# Designing a minibinder against YbaB

The target was the DNA-binding protein YbaB from Micromonospora.

Target sequence: MNADAEAIAAAADEARRQGYTDPSLRAVRERVDGLAARIAALREESVEASDATGTVTARVTGDGEVAEVYLSPQAVRDLDADQLGAACLEAVRQAQTRLSTTLTDRIREITGNDGVDQPPAPRQALDEFLRGTGAVG

Starting binder: GPVDLSDEEARAHLEILRRILRPLVRGDPALAPLYAAVEAAEDPREARRRFPGVFRVTRDPEDDDISITLHFPRRR

Every structure and binding outcome here was predicted by computation, not measured.

## The binder's helices and tail loop

The first design, R19Q+L31M, changed the binder's R19, in helix 1 against target A81, and its L31, in helix 2 against target V66. With these changes, the target was predicted to be held more weakly, so the starting binder remained the current lead. The new side chains kept the same partners, but helix 1 lost contacts with target C88, L89 and Q96, which may explain the decline.

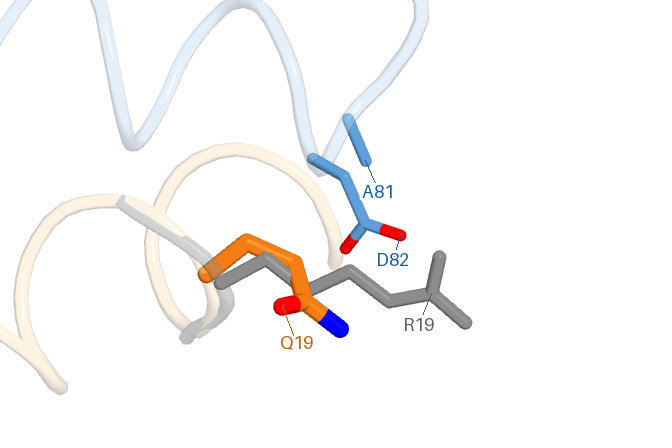
R19Q is shown with the old side chain in gray, the new one in orange, and target A81 and D82 in blue. Throughout, dashed lines are the polar contacts of just the one model drawn; the text counts only contacts that most of the models share.

R74L replaced a tail-loop arginine that formed a salt bridge with target E65. Built from the current lead, the variant was modelled as the weaker binder. Leucine lay against target T61 and A67, but here that apparently did not repay the loss of the bridge and of binder G27's backbone hydrogen bond to target Q96.

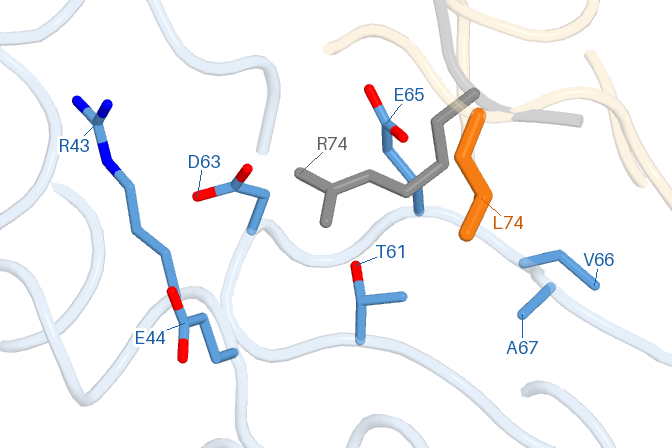
R74L is shown near target T61, E65 and A67.

L31F+R74E enlarged the side chain touching target V66 and reversed the charge paired with target E65. Carrying both, the binder was expected to attach less firmly. Phenylalanine still met V66, but glutamate found no stable partner, and binder G27 and D28 lost their hydrogen bonds to the target. Repulsion from E65 was plausible, though neither change was tested alone.

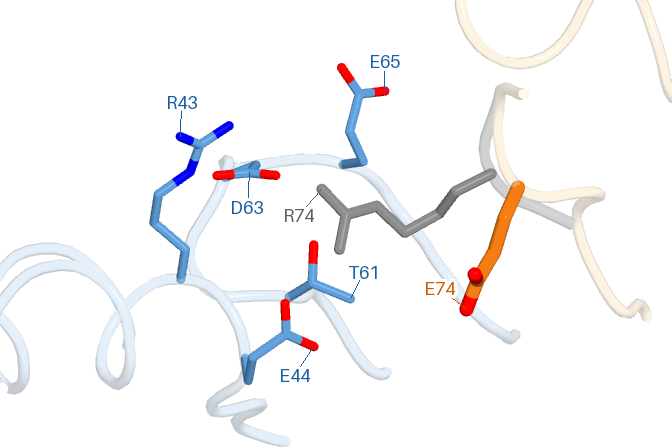
R74E is shown near target R43, E44 and E65.

## The paired strands and their flanks

I66Q+T69R altered binder strand 2, where I66 touched target V76 and T69 touched target E68. The prediction was improved binding, and this design became the current lead. Glutamine made little contact, whereas arginine lay along target E68 and Y70 and formed a salt bridge with E68. A long, positive side chain suits an acid next to an aromatic ring, so T69R was the likelier contributor, although it was not isolated.

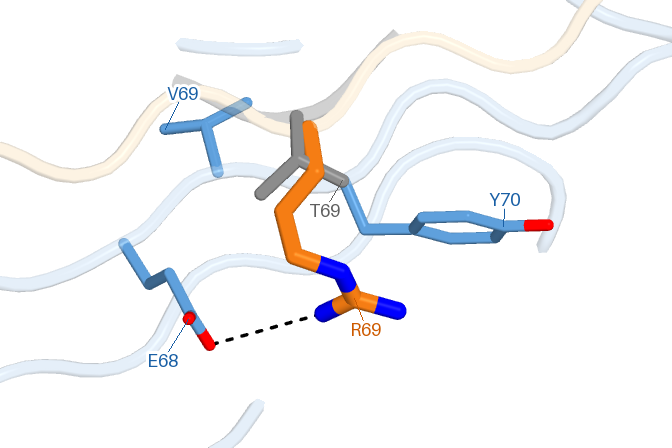
T69R is shown opposite target E68, V69 and Y70.

Q66L+R69T replaced that glutamine, which only grazed target S72, P73 and V76, and the arginine on target E68 and Y70. Once the binder took these on, its predicted engagement was greatly impaired. Neither new residue made more than glancing contact, and binder L24 left target V92. Losing the salt bridge probably mattered, but leucine may have shared the blame.

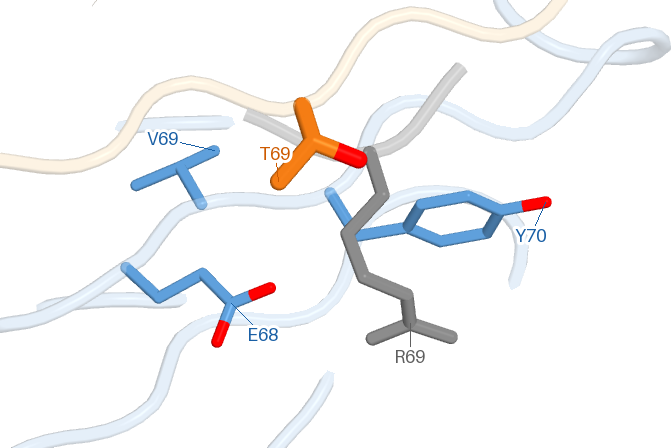
R69T is shown with target E68, V69 and Y70.

A30K+S67F changed a helix 2 alanine that hardly reached target E65 and a strand serine resting on target Y70, S72 and P73. With this pair, the target was predicted to be held about as tightly, and the current lead stayed. Lysine formed a salt bridge with E65, and phenylalanine kept serine's partners. Helix 1 gained some contacts and lost others, so the effects may have cancelled.

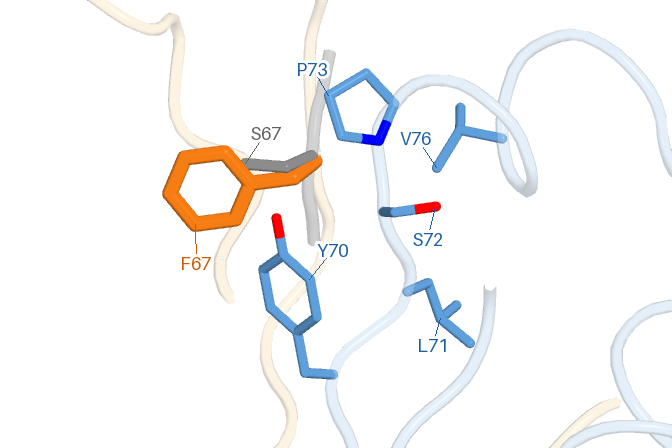
S67F is shown beside target Y70, S72 and P73.

In L31F+R74P, the old leucine had no lasting target contact, while the arginine touched target T61 and paired with E65. This variant of the current lead was modelled as a much weaker binder. Phenylalanine reached target V66, but proline scarcely met E65, and binder L24 lost target V92. Proline removes the charge and restricts the backbone, either of which could have hurt, as could the bulkier F31.

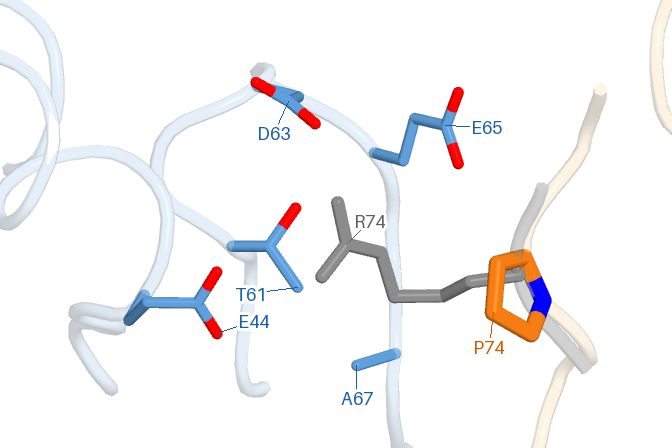
R74P is shown near target T61, E65 and A67.

H71Y replaced a strand histidine that only brushed target A67 and E68. Carrying tyrosine, the binder was expected to attach about as firmly, and the change was not kept. The ring settled against E68, suggesting that uncharged contact with this acid added little.

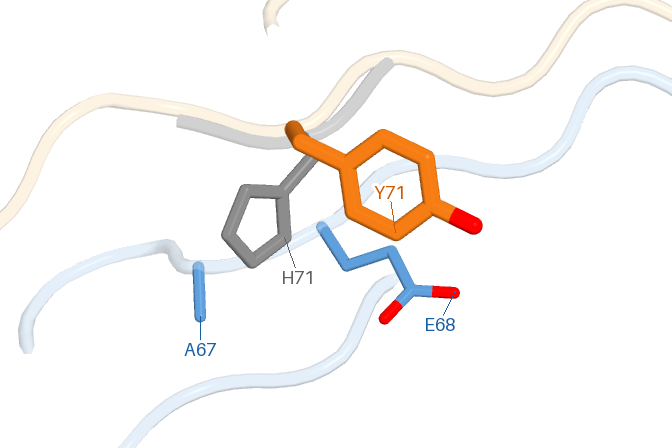
H71Y is shown beside target A67 and E68.

## Where helix 1 and strand 2 meet the target's helices

L24Q+I68V changed the helix 1 leucine on target V92 and the strand isoleucine that touched target L71 and V76 and shared a backbone hydrogen bond with L71. The prediction was greatly weakened binding. No reliable bound arrangement emerged, so new contacts could not be read. Making one side chain polar and shortening the other may have undermined the hydrophobic core of the interface.

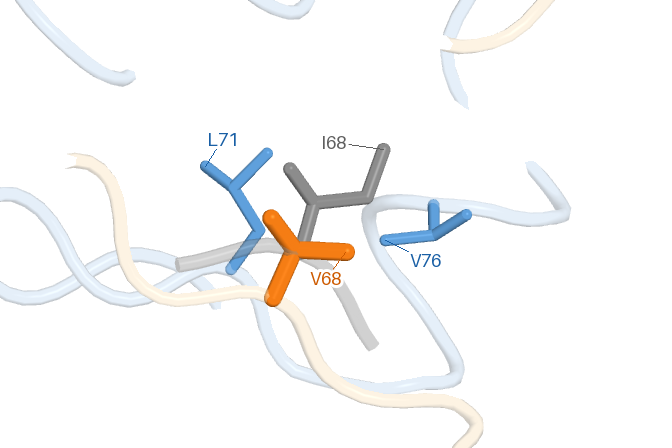
I68V is shown with target L71 and V76.

L24F changed only the leucine touching target V92. When the binder took on phenylalanine, its modelled engagement was severely impaired. Again its position on the target was uncertain. Hydrophobicity alone seemed insufficient here, and the site probably needed leucine's size and shape too.

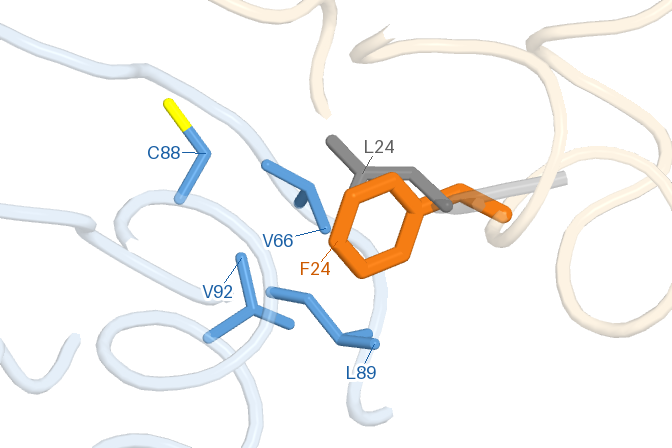
L24F, laid onto the earlier design's pose, is shown among target V66, C88, L89 and V92.

S67V replaced the serine against target Y70, S72 and P73. With valine there, the target was predicted to be held far more weakly. There was no trustworthy complex to explain why. Since phenylalanine had been tolerated alongside A30K, branching close to the backbone was a likelier problem than size.

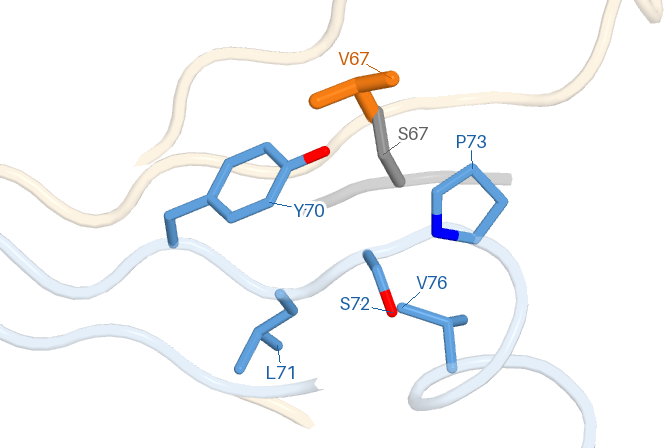
S67V is shown beside target Y70, S72 and P73.

G27A added a methyl group at the end of helix 1, where glycine had no consistent target contact in the current lead. The variant was modelled as the stronger binder and became the current lead. The alanine backbone hydrogen-bonded to target Q96, binder P23 and D28 regained packing against target G85 and V66 respectively, and binder R74 paired with target E44. Alanine favors helices more than glycine does, so it may have steadied this end of the helix.

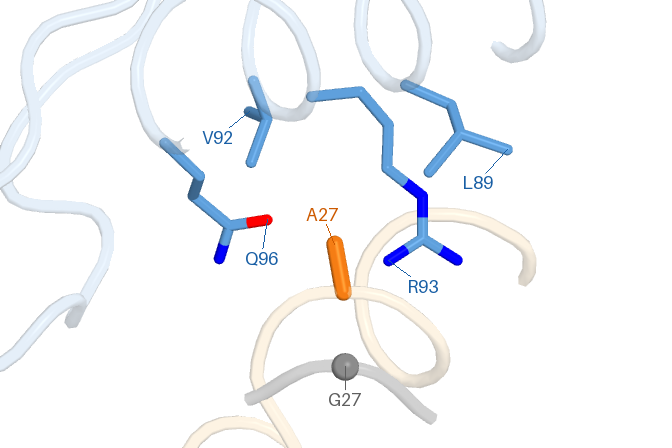
G27A is shown near target V92, R93 and Q96.

## Along the target's strand and the loop before it

L70T altered a strand leucine that met target V69 through both packing and a backbone hydrogen bond. Carrying threonine, the binder was expected to attach less firmly. The hydrogen bond survived but the packing did not, suggesting that a short, polar side chain could not cover the valine as leucine had.

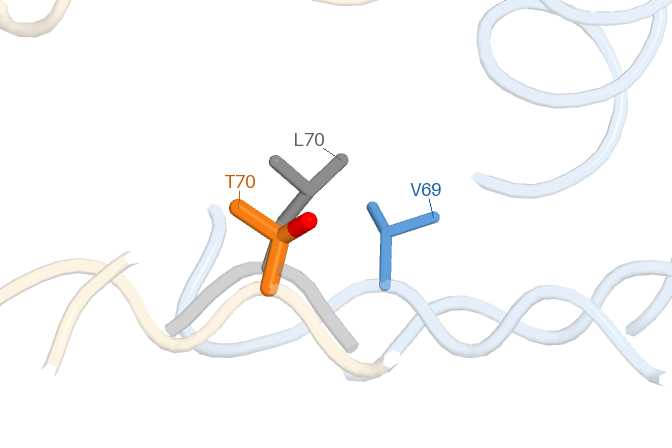
L70T is shown opposite target V69.

D28V replaced the loop aspartate that touched target E65 and V66 and hydrogen-bonded to the V66 backbone. The computed result was much weaker binding. Valine still touched V66, but its side chain could not accept a hydrogen bond, and neighboring binder A27 lost its bond to target Q96. The aspartate had probably anchored this turn.

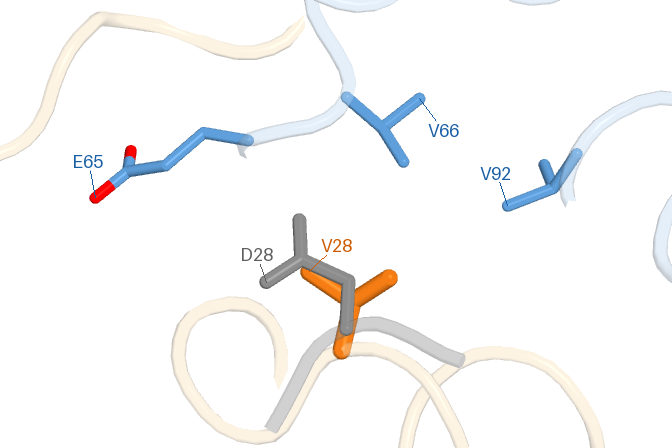
D28V is shown with target E65, V66 and V92.

S67V+R69K changed the serine on target Y70, S72 and P73 and the arginine that lay on Y70 and paired with target E68. Once the binder took on both, its predicted engagement was impaired. Valine lost S72, lysine kept only Y70, and the binder's tail lost its salt bridges to target E44 and E65. Lysine did not reproduce arginine's contacts, yet S67V alone had fared worse still in an earlier lead, so the decline could not be assigned to R69K.

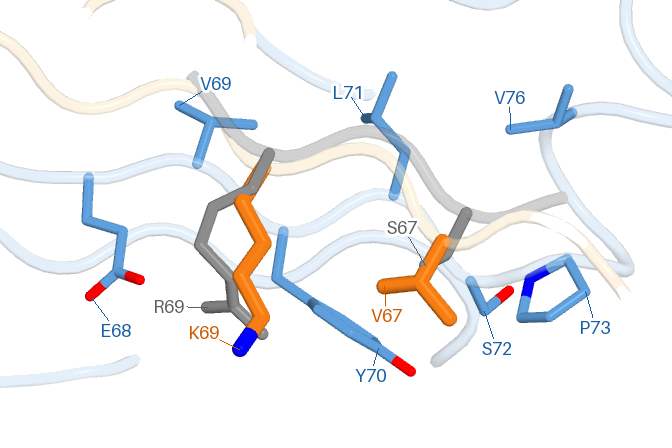
S67V+R69K is shown along target E68, Y70, S72 and P73.

## The face of helix 1 and the surrounding contacts

I20L+S67V changed the helix 1 isoleucine on target L84 and C88, along with the same serine on target Y70, S72 and P73. With these changes, the target was predicted to be held far more weakly. Leucine kept its partners and added target L71, while valine again lost S72, and binder R19 lost a salt bridge to target D82. Valine's history made it a suspect, without clearing leucine.

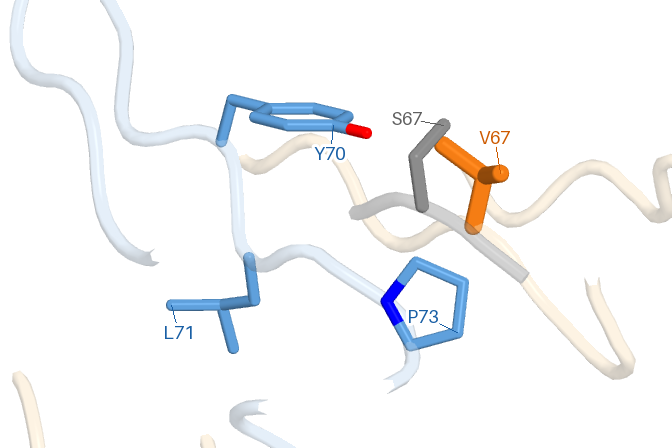
S67V is shown near target Y70, L71 and P73, with the old binder laid onto the new pose.

I20L+D28S replaced that isoleucine on target L84 and C88 and the aspartate on target E65 and V66. Built from the current lead, it was modelled as a far weaker binder. Leucine retained its partners, and serine kept the hydrogen bond to the V66 backbone and added another to E65, although binder R75 lost its salt bridge with E65. The contacts did not readily explain so large a drop.

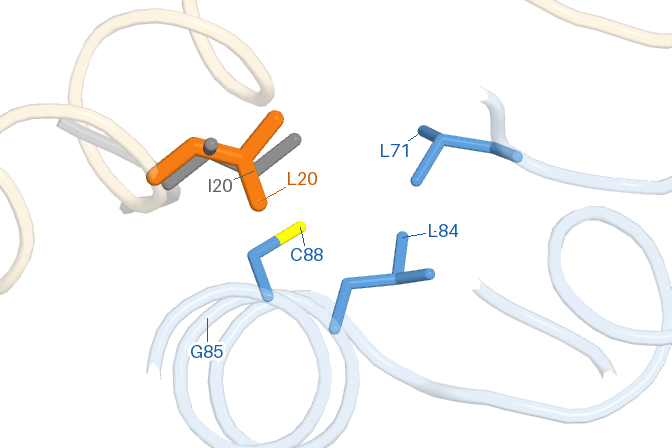
I20L is shown among target L71, L84 and C88.

R26H+R74L removed a helix 1 arginine that skimmed target L89 and R93 and the tail arginine now paired with target E44. Carrying both changes, the binder was expected to attach about as firmly, and the current lead stayed. Neither new residue held a target contact. R74L had been costly in the starting binder, but perhaps mattered less now that binder R75 engaged target E65.

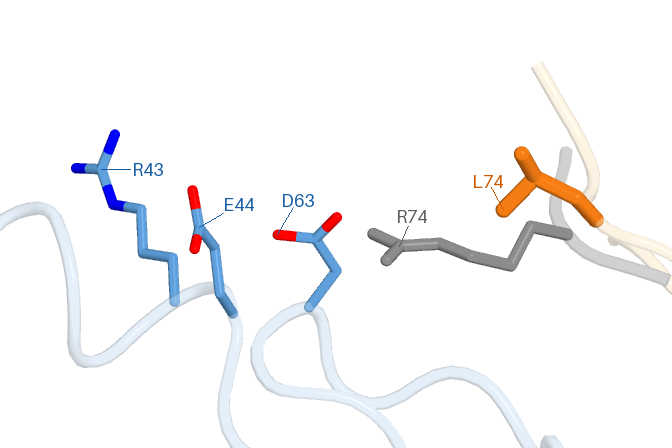
R74L is shown near target R43, E44 and D63.

P23S+H71R changed the helix 1 proline on target G85 and L89 and the strand histidine at the fringe of target A67 and E68. The prediction was improved binding, making this the current lead. Serine stayed against G85 and hydrogen-bonded to its backbone, while arginine formed a salt bridge with E68 alongside binder R69. Glycine leaves its backbone accessible to a small polar group, and arginine offered the charge that tyrosine had lacked, so either change could have supplied the gain.

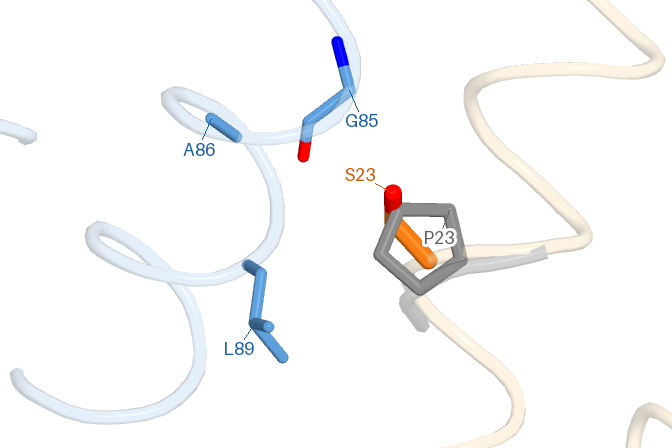
P23S is shown beside target G85, A86 and L89.

## The whole interface

That design was the best overall. It carried P23S+G27A+I66Q+T69R+H71R and was predicted to bind far better than the starting binder, with a confidently modelled interface.

Final binder: GPVDLSDEEARAHLEILRRILRSLVRADPALAPLYAAVEAAEDPREARRRFPGVFRVTRDPEDDDQSIRLRFPRRR

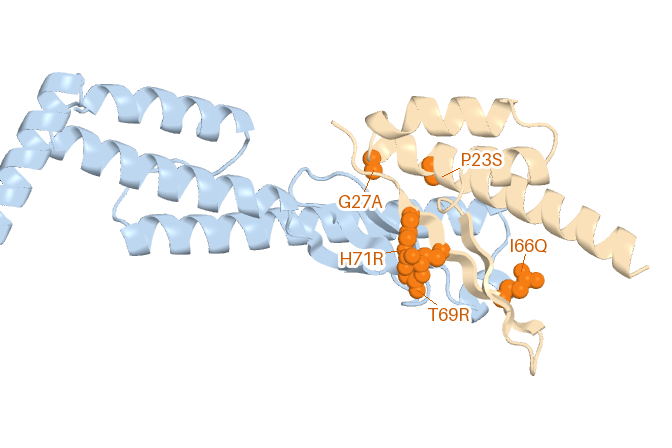
The final complex is shown with the target in pale blue, the binder in pale orange, and side chains that differ from the start as orange spheres.

The predictions favored a binder strand whose I68, L70 and F72 paired backbone to backbone with target L71, V69 and A67 while supplying hydrophobic side chains. Between them, they favored arginines at binder positions 69 and 71, facing target E68, although each arrived with another change. Serine suited binder position 67, and position 66 did not need to be hydrophobic.

On binder helix 1, the favored pattern was aliphatic I20 and L24 against target L71, C88 and V92, a small hydrogen-bond donor at 23 beside target G85, and alanine at 27 near target Q96. Beyond the helix, the models preferred aspartate at binder position 28 for the backbone of target V66, and a positive tail near target E44 and E65, though the value of binder R74 depended on context.

The predictions argued against an aromatic ring at binder position 24, valine at 28 or 67, and threonine at 70. I20L, L31F, L24Q+I68V, and glutamate or proline at 74 also warranted caution, but appeared only in paired changes, so their individual costs remained unknown.